# Side-chain edits in a minibinder against a peptidase C39-like protein

The target is a peptidase C39-like domain-containing protein from Pseudomonadaceae.

Target sequence: MQALPVSNAAAALDYLGQTVVMELRWAAESTSTWGIYHVLGLVVPMAGVYESGHFLVMDAVNGGDFPDEIFWDTIRTLLPLNPHD

Starting minibinder sequence: MKVEITLVAIKEGKVVELDIILEAKELTPELRKVLRELIEFAEKNGVFHIIQVKREGVKLKEYFFPGATKEVVKVGEDEIEKLLEIAKEKLN

Modelled complex:
Amino acid sequence: MQALPVSNAAAALDYLGQTVVMELRWAAESTSTWGIYHVLGLVVPMAGVYESGHFLVMDAVNGGDFPDEIFWDTIRTLLPLNPHD
Amino acid sequence: MKVEITLVAIKEGKVVELDIILEAKELTPELRKVLRELIEFAEKNGVFHIIQVKREGVKLKEYFFPGATKEVVKVGEDEIEKLLEIAKEKLN
């Protein structure tokens, strides 16, 4: 099972401006990290510049004044806290 | 709020950067639809793109494209339908 919640810009756009819960897992296995993030931006892959797409986020719990990068291929679960009806 | 859209293309061997600064009250379904159309145009034409939403108290991430000719265009909330036209005009 290798389906990722976000694999392209169109899917990423749905989350722009939302507050989300993310399960993140780096490397091949081991442990996941869970967090709550404000999605502030999206950046698409560009060969030779940015090889993977990513969100620009702010940690909703420990936020500062500068966004972090979360690459789409590290996201295992993505759930909006205020889903649209 | 402010939505900043960065589009980067290669035109005649040169890097061209277009920054569109859009003032809007919220990310309405209409605005999301226009942004989707812009993303589709950019992907079809090999145009690199970044979309950021300015949240109060949070700085936008700055990206640097060495050697790029840069243009900044401001778009009002009543003109969001022009985003695709602007991109086509400036990057084609």

All structures and binding outcomes described here are predicted rather than measured.

## The binder's helix and third strand

In round 1, the combination of R36M, F48I and Q52N is predicted to be detrimental to binding. In the binder's helix, Arg36 forms a salt bridge with target Asp14; methionine cannot, and binder Arg32 takes over the pairing. On the third strand, Phe48 covers target Val43 through Met46, whereas isoleucine reaches only Met46. The shorter Asn52 loosens the binder's hold on target Leu56. Any of these losses could contribute, and the edits are discarded.

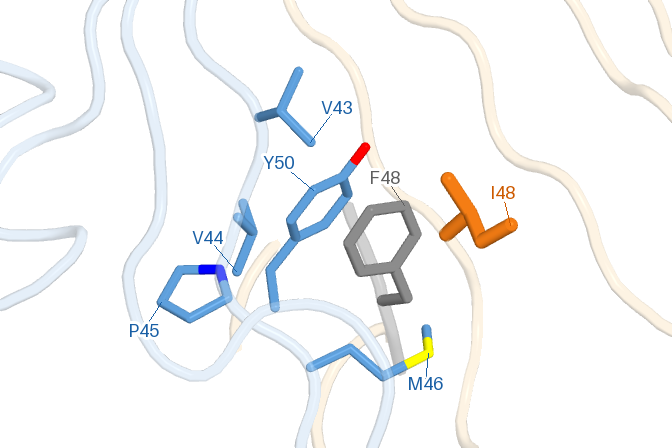
F48I is shown with the old side chain in gray, the new one in orange, and target Val43, Val44, Pro45, Met46 and Tyr50 in blue. Here and below, any dashes link polar atoms that lie close in one sampled model; the text goes by what most predictions agree on, which may be fewer bonds.

Introduced in round 2, E43Q, Q52M and V58E give a predicted affinity that is severely compromised. Beforehand, binder Gln52 rests on target Leu56, and binder Val58 on target Leu40 and Met58. A charge may be unwelcome on that nonpolar surface, but the variant cannot be placed reliably on the target, so its contacts are unknown.

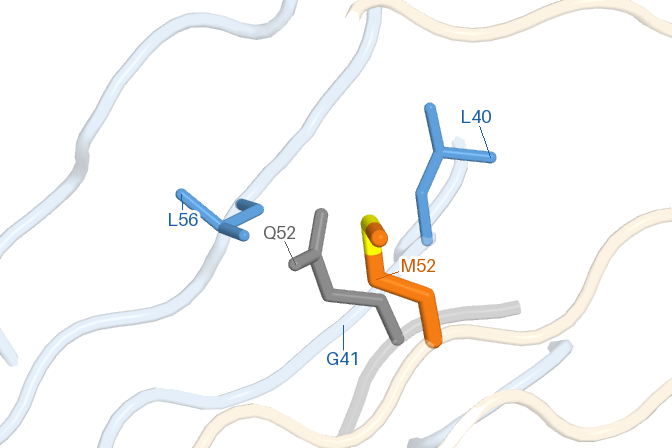
Q52M is shown beside target Leu40, Gly41 and Leu56.

In round 3, the expected effect of F48M on affinity is beneficial. Methionine keeps target Pro45 and Met46 while releasing Val43 and Val44, and binder Ile10 now also meets target Met46. A flexible chain may fit this loop better than a rigid ring, despite covering less of it. The variant becomes the working design.

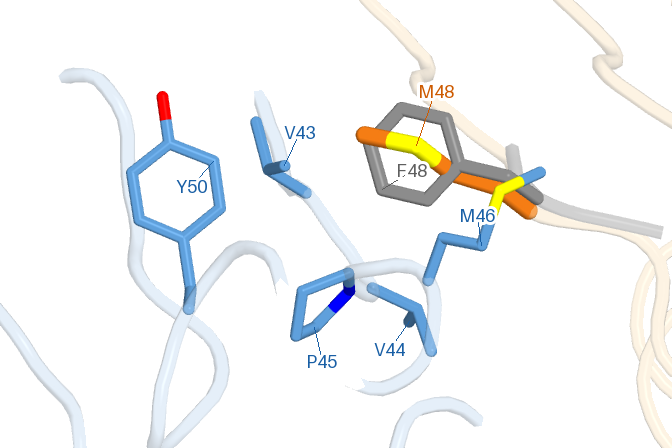
F48M is shown against target Val43 through Met46 and Tyr50.

Round 4 compares M48W and V58D with the working design, and predicted binding is worse. Tryptophan adds a hydrogen bond to the backbone of target Val44 but leaves Pro45. Binder Asp58 loses the valine's packing against target Leu40, Met58 and Phe66. Either the bulky ring or the misplaced charge could be responsible.

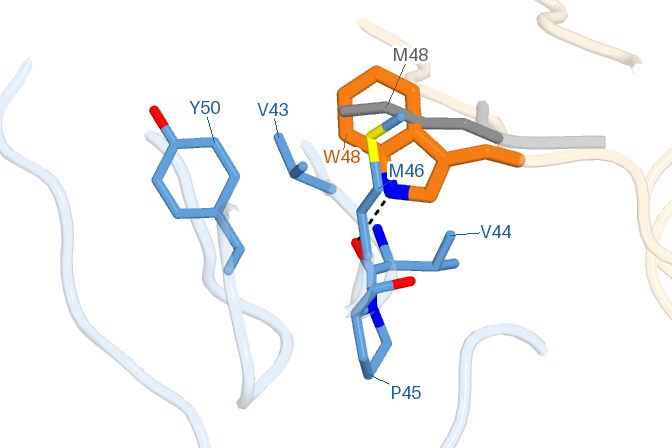
M48W is shown against target Val43 through Met46 and Tyr50.

## The strand pairing and the following loop

Following R55I and G57F in round 5, modelled affinity decreases. Binder Arg55 hydrogen-bonds to target His38 and lies against both His38 and Leu40, while isoleucine retains only Leu40. The new ring at binder position 57 merely grazes target Asp65 and appears to offer little in return.

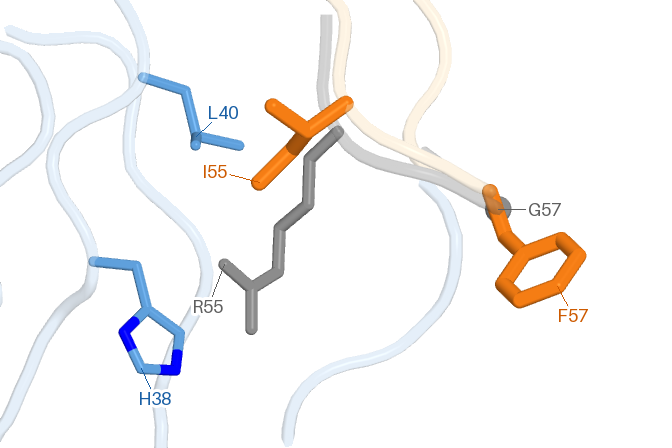
R55I and G57F are shown with target His38 and Leu40.

In round 6, I10E, H49L and V53L together are predicted to benefit binding. Binder positions 49 and 53 keep their backbone hydrogen bonds to target Val44 and Leu40, respectively, and the longer Leu53 now packs against target Leu40 as well as Leu16. Binder Ile39 also reaches target Val44, although Glu10 largely withdraws from target Met46 and Arg55 leaves target His38. Better nonpolar packing along the paired strands is a plausible cause, but no edit is isolated. All three are carried forward.

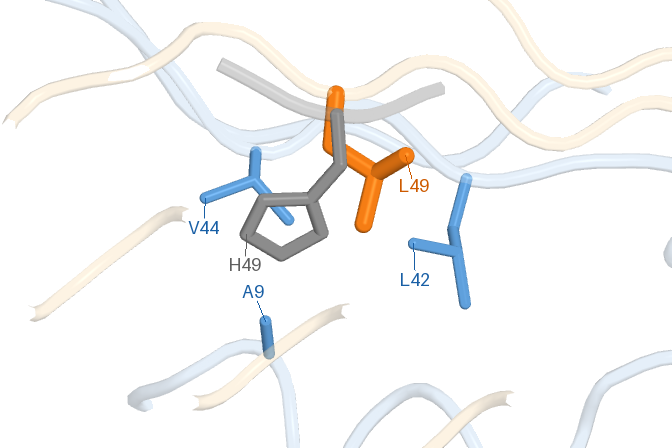
H49L is shown with target Ala9, Leu42 and Val44.

Introduced in round 7, V8Y, I51W and K59N compromise the computed affinity. Each adds something: binder Tyr8 meets target Met46 and Val49, Trp51 extends to target Leu16, and Asn59 makes a further hydrogen bond to the backbone of target Asp65. Binder Val58 does leave target Leu40, but the contacts do not readily explain the decline.

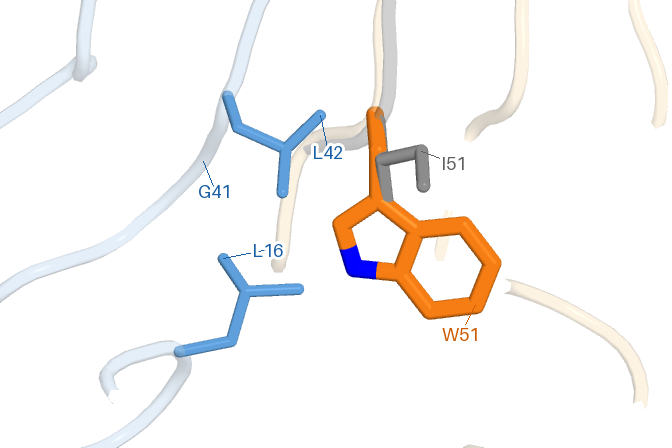
I51W is shown beside target Leu16, Gly41 and Leu42.

In round 8, the expected effect of M48A and L49Q is detrimental. Binder Ala48 keeps target Met46 but exchanges Tyr50 for Val49, and binder Gln49 preserves the leucine's contacts with target Val44. The cost may come from reduced bulk at position 48, or from a polar amide lying against valine.

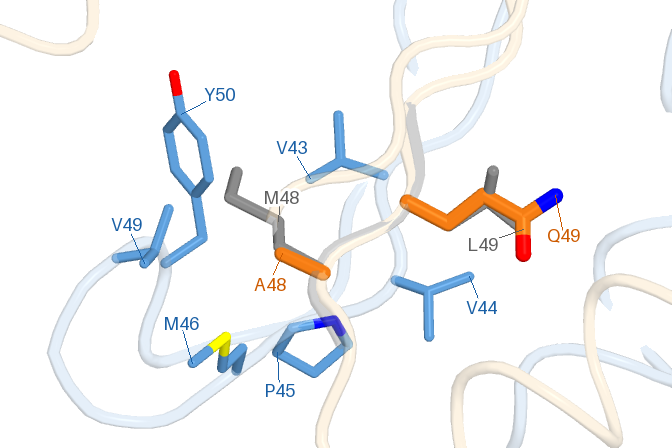
M48A and L49Q are shown with target Val43 through Met46, Val49 and Tyr50.

The round 9 variant, with I50Y, Q52F and R55K, is predicted to bind worse than the working design. The tyrosine stays on target Val43, and the phenylalanine spreads from target Leu56 to Leu40 and Pro67. However, binder Lys61 loses target Leu56 and Glu69, and Lys55 lacks even the arginine's glancing contacts. The ring at position 52 may gain its surface by displacing a neighbor.

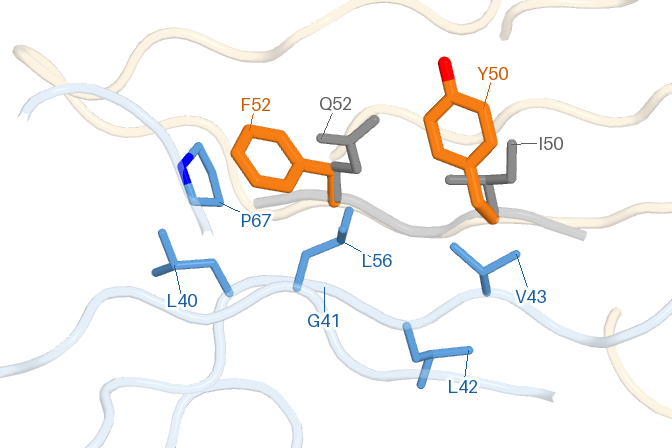
Q52F and I50Y are shown with target Leu40 through Val43, Leu56 and Pro67.

After M48L in round 10, modelled affinity is roughly maintained. Leucine retains target Tyr50 and gives up Met46, while binder Glu43 replaces Ile39 against target Val44. Another aliphatic side chain of similar size thus seems acceptable, though the working design keeps Met48.

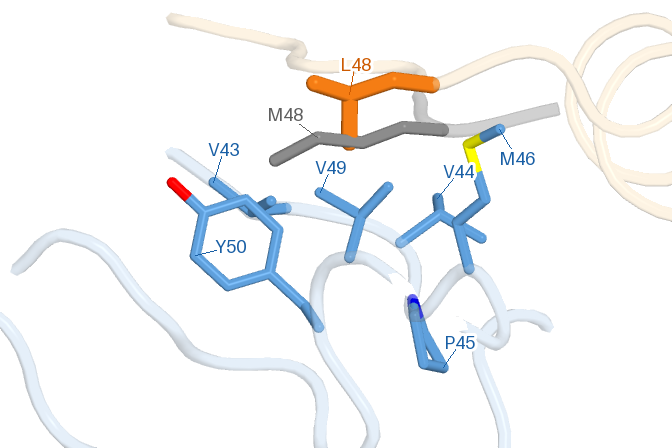
M48L is shown with target Val43 through Met46, Val49 and Tyr50.

In round 11, E43D with L53K is predicted to be neutral for binding. Binder position 43 remains peripheral. Lys53 preserves the backbone bond to target Leu40 but loses the leucine's packing on target Leu16 and Leu40. Binder Arg55 regains target His38, which may compensate. Neither edit is retained.

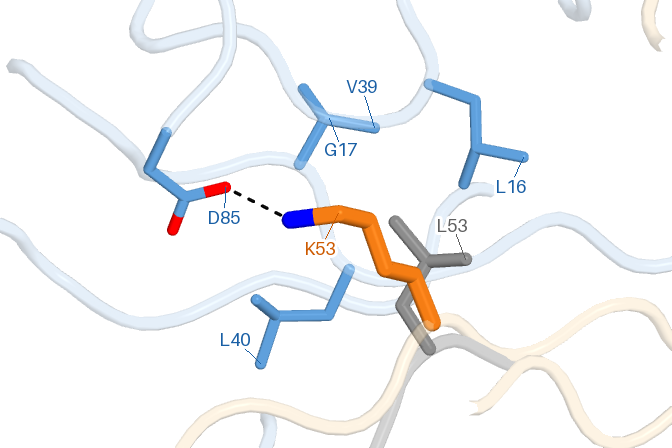
L53K is shown with target Leu16, Gly17, Val39, Leu40 and Asp85.

## The binder's loops and first strand

Introduced in round 12, V47S and K59L give a computed affinity that is essentially conserved. Binder position 47 only brushes the target with either residue. Binder Leu59 still lies against target Phe66 but lacks the lysine's backbone bond to target Asp65, suggesting that this bond is dispensable here. The working design is unchanged.

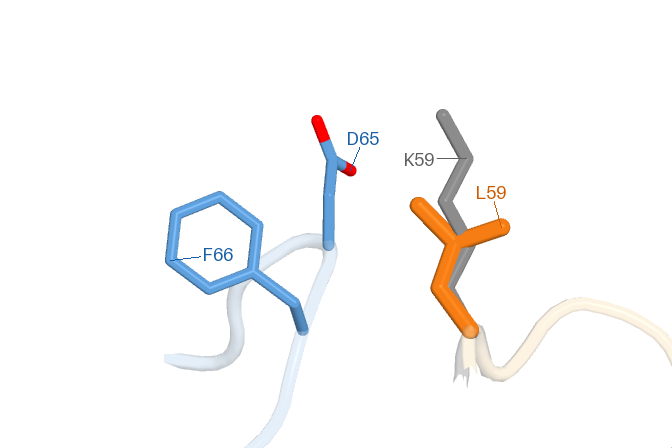
K59L is shown beside target Asp65 and Phe66.

In round 13, the expected effect of E4A and K59G is beneficial. Position 4, on the binder's first strand, has no stable target contact before or after. Gly59 keeps the backbone bond to target Asp65 and relinquishes Phe66, while binder Val58 shifts from target Leu40 onto Phe66 and Pro67. Glycine's backbone freedom may let the loop settle, although an indirect contribution from Ala4 cannot be excluded. Both edits join the working design.

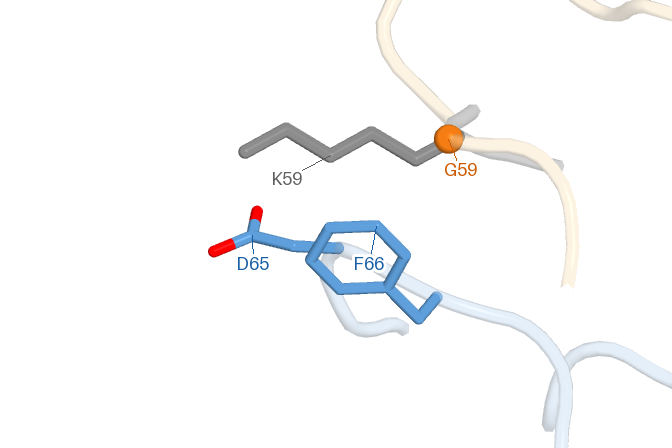
K59G is shown beside target Asp65 and Phe66.

Round 14 compares E10T with the working design, and predicted binding is about equivalent. Threonine, like glutamate, only skims target Met46, and binder Val58 loses target Phe66 without evident cost. Position 10 seems to contribute little at this stage, and the glutamate stays.

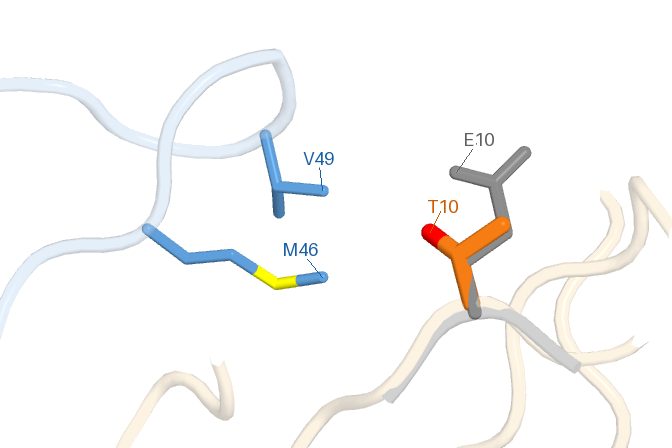
E10T is shown near target Met46 and Val49.

## The third strand and its flanking contacts

Following L49R and R55K in round 15, modelled affinity decreases sharply. Binder Arg49 maintains the pairing with target Val44, but packing is lost around it: Ile39 leaves target Val44, Ile51 leaves target Leu42, and the side chains at binder positions 53 and 55 leave target Leu40. A charge in this nonpolar seam could explain such widespread loosening, though R55K may share the blame.

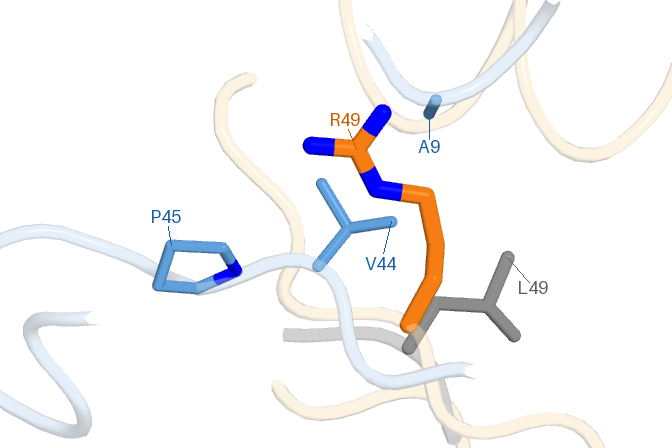
L49R is shown with target Ala9, Val44 and Pro45.

In round 16, E10Q, E43R and L53A are predicted to be detrimental to binding. Binder positions 10 and 43 have little or no target contact in either form. Ala53 keeps its backbone bond but cannot reach across target Leu16 and Leu40 as leucine does, making it the likeliest contributor.

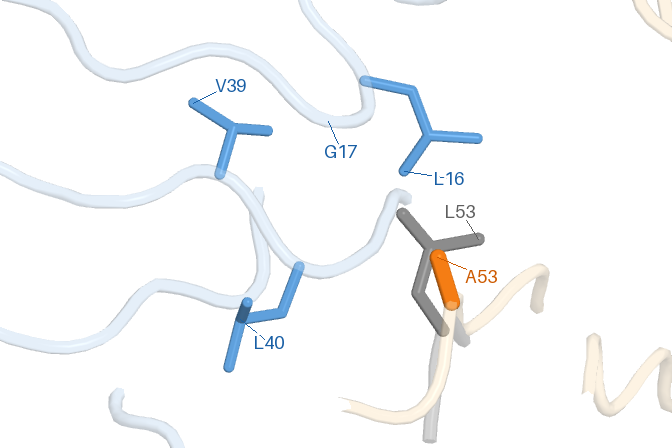
L53A is shown with target Leu16, Gly17, Val39 and Leu40.

Introduced in round 17, L35P, G46A and L53V give a compromised predicted affinity. Binder Val53 keeps target Leu16 but no longer packs against Leu40, and binder Ala46 stays marginal. Pro35 still touches target Leu13, yet proline tends to distort helices, which might explain why binder Ile39 loses target Val44. Binder Tyr63 and Phe65 also leave target Tyr50 and Val49, respectively.

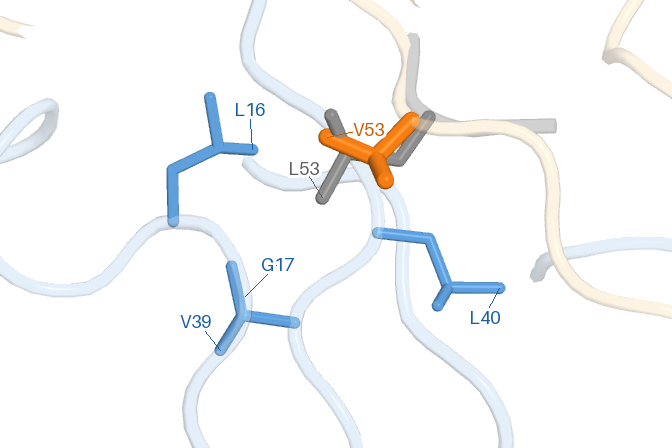
L53V is shown with target Leu16, Gly17, Val39 and Leu40.

In round 18, the expected effect of A9M, R36I and M48I is detrimental. Binder Ile36 stays on target Leu13 but forfeits the salt bridge to Asp14. Binder Ile48 keeps target Met46 while trading Val43 and Tyr50 for Val49, and binder Met9 finds no stable partner on the target. As in round 1, removal of Arg36 coincides with isoleucine at position 48, so their effects cannot be separated.

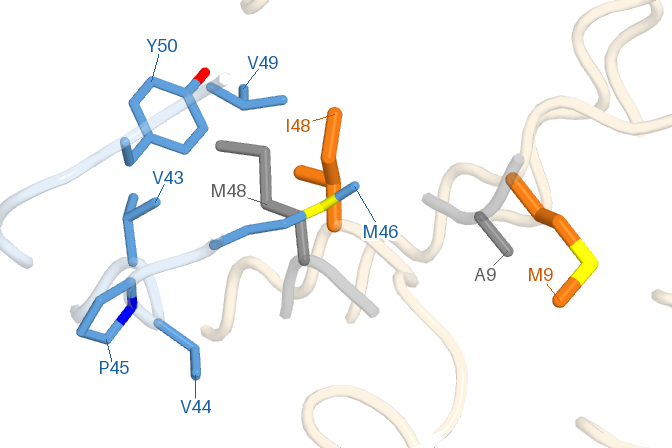
M48I and A9M are shown with target Val43 through Met46, Val49 and Tyr50.

## The interface as a whole

The best design is that of round 13, which carries E4A, I10E, F48M, H49L, V53L and K59G. Its interface is modelled with confidence, and it is predicted to bind far better than the starting design.

Final sequence: MKVAITLVAEKEGKVVELDIILEAKELTPELRKVLRELIEFAEKNGVMLIIQLKREGVGLKEYFFPGATKEVVKVGEDEIEKLLEIAKEKLN

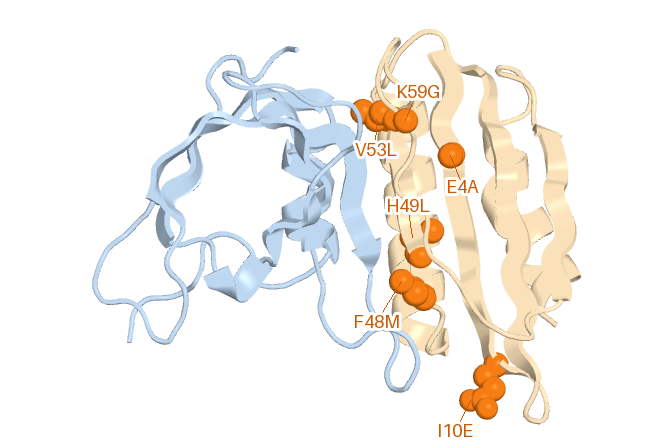
The final complex is shown with the target in pale blue, the binder in pale orange, and side chains that differ from the start as orange spheres.

The predictions favor a binder strand whose positions 49, 51 and 53 pair through the backbone with target Val44, Leu42 and Leu40. Medium-sized aliphatic side chains suit this seam: leucine at 49 and 53, and isoleucine at 50 and 51. Lysine is tolerated at 53 alongside E43D, whereas variants that shorten the leucine fare worse. The clearest evidence concerns binder position 48, where single edits place methionine above phenylalanine and about level with leucine.

On one flank, the favored helix lays Leu35 and Ile39 against target Leu13, offers Arg32 to the target backbone, and pairs Arg36 with target Asp14. On the other, binder Gln52, Lys61 and Tyr63 gather around target Leu56, Arg55 rests on target Leu40, and a nonpolar Val58, followed by glycine, meets target Met58, Phe66 and Pro67.

The predictions disfavor arginine or glutamine at binder position 49, acidic residues at 58, proline in the helix, and replacement of Arg36 or Arg55. They also disfavor alanine or isoleucine at 48 and aromatic rings along the pairing strand, even where those rings add contacts. Most of these cautions come from combined edits, so they are less certain for any one residue.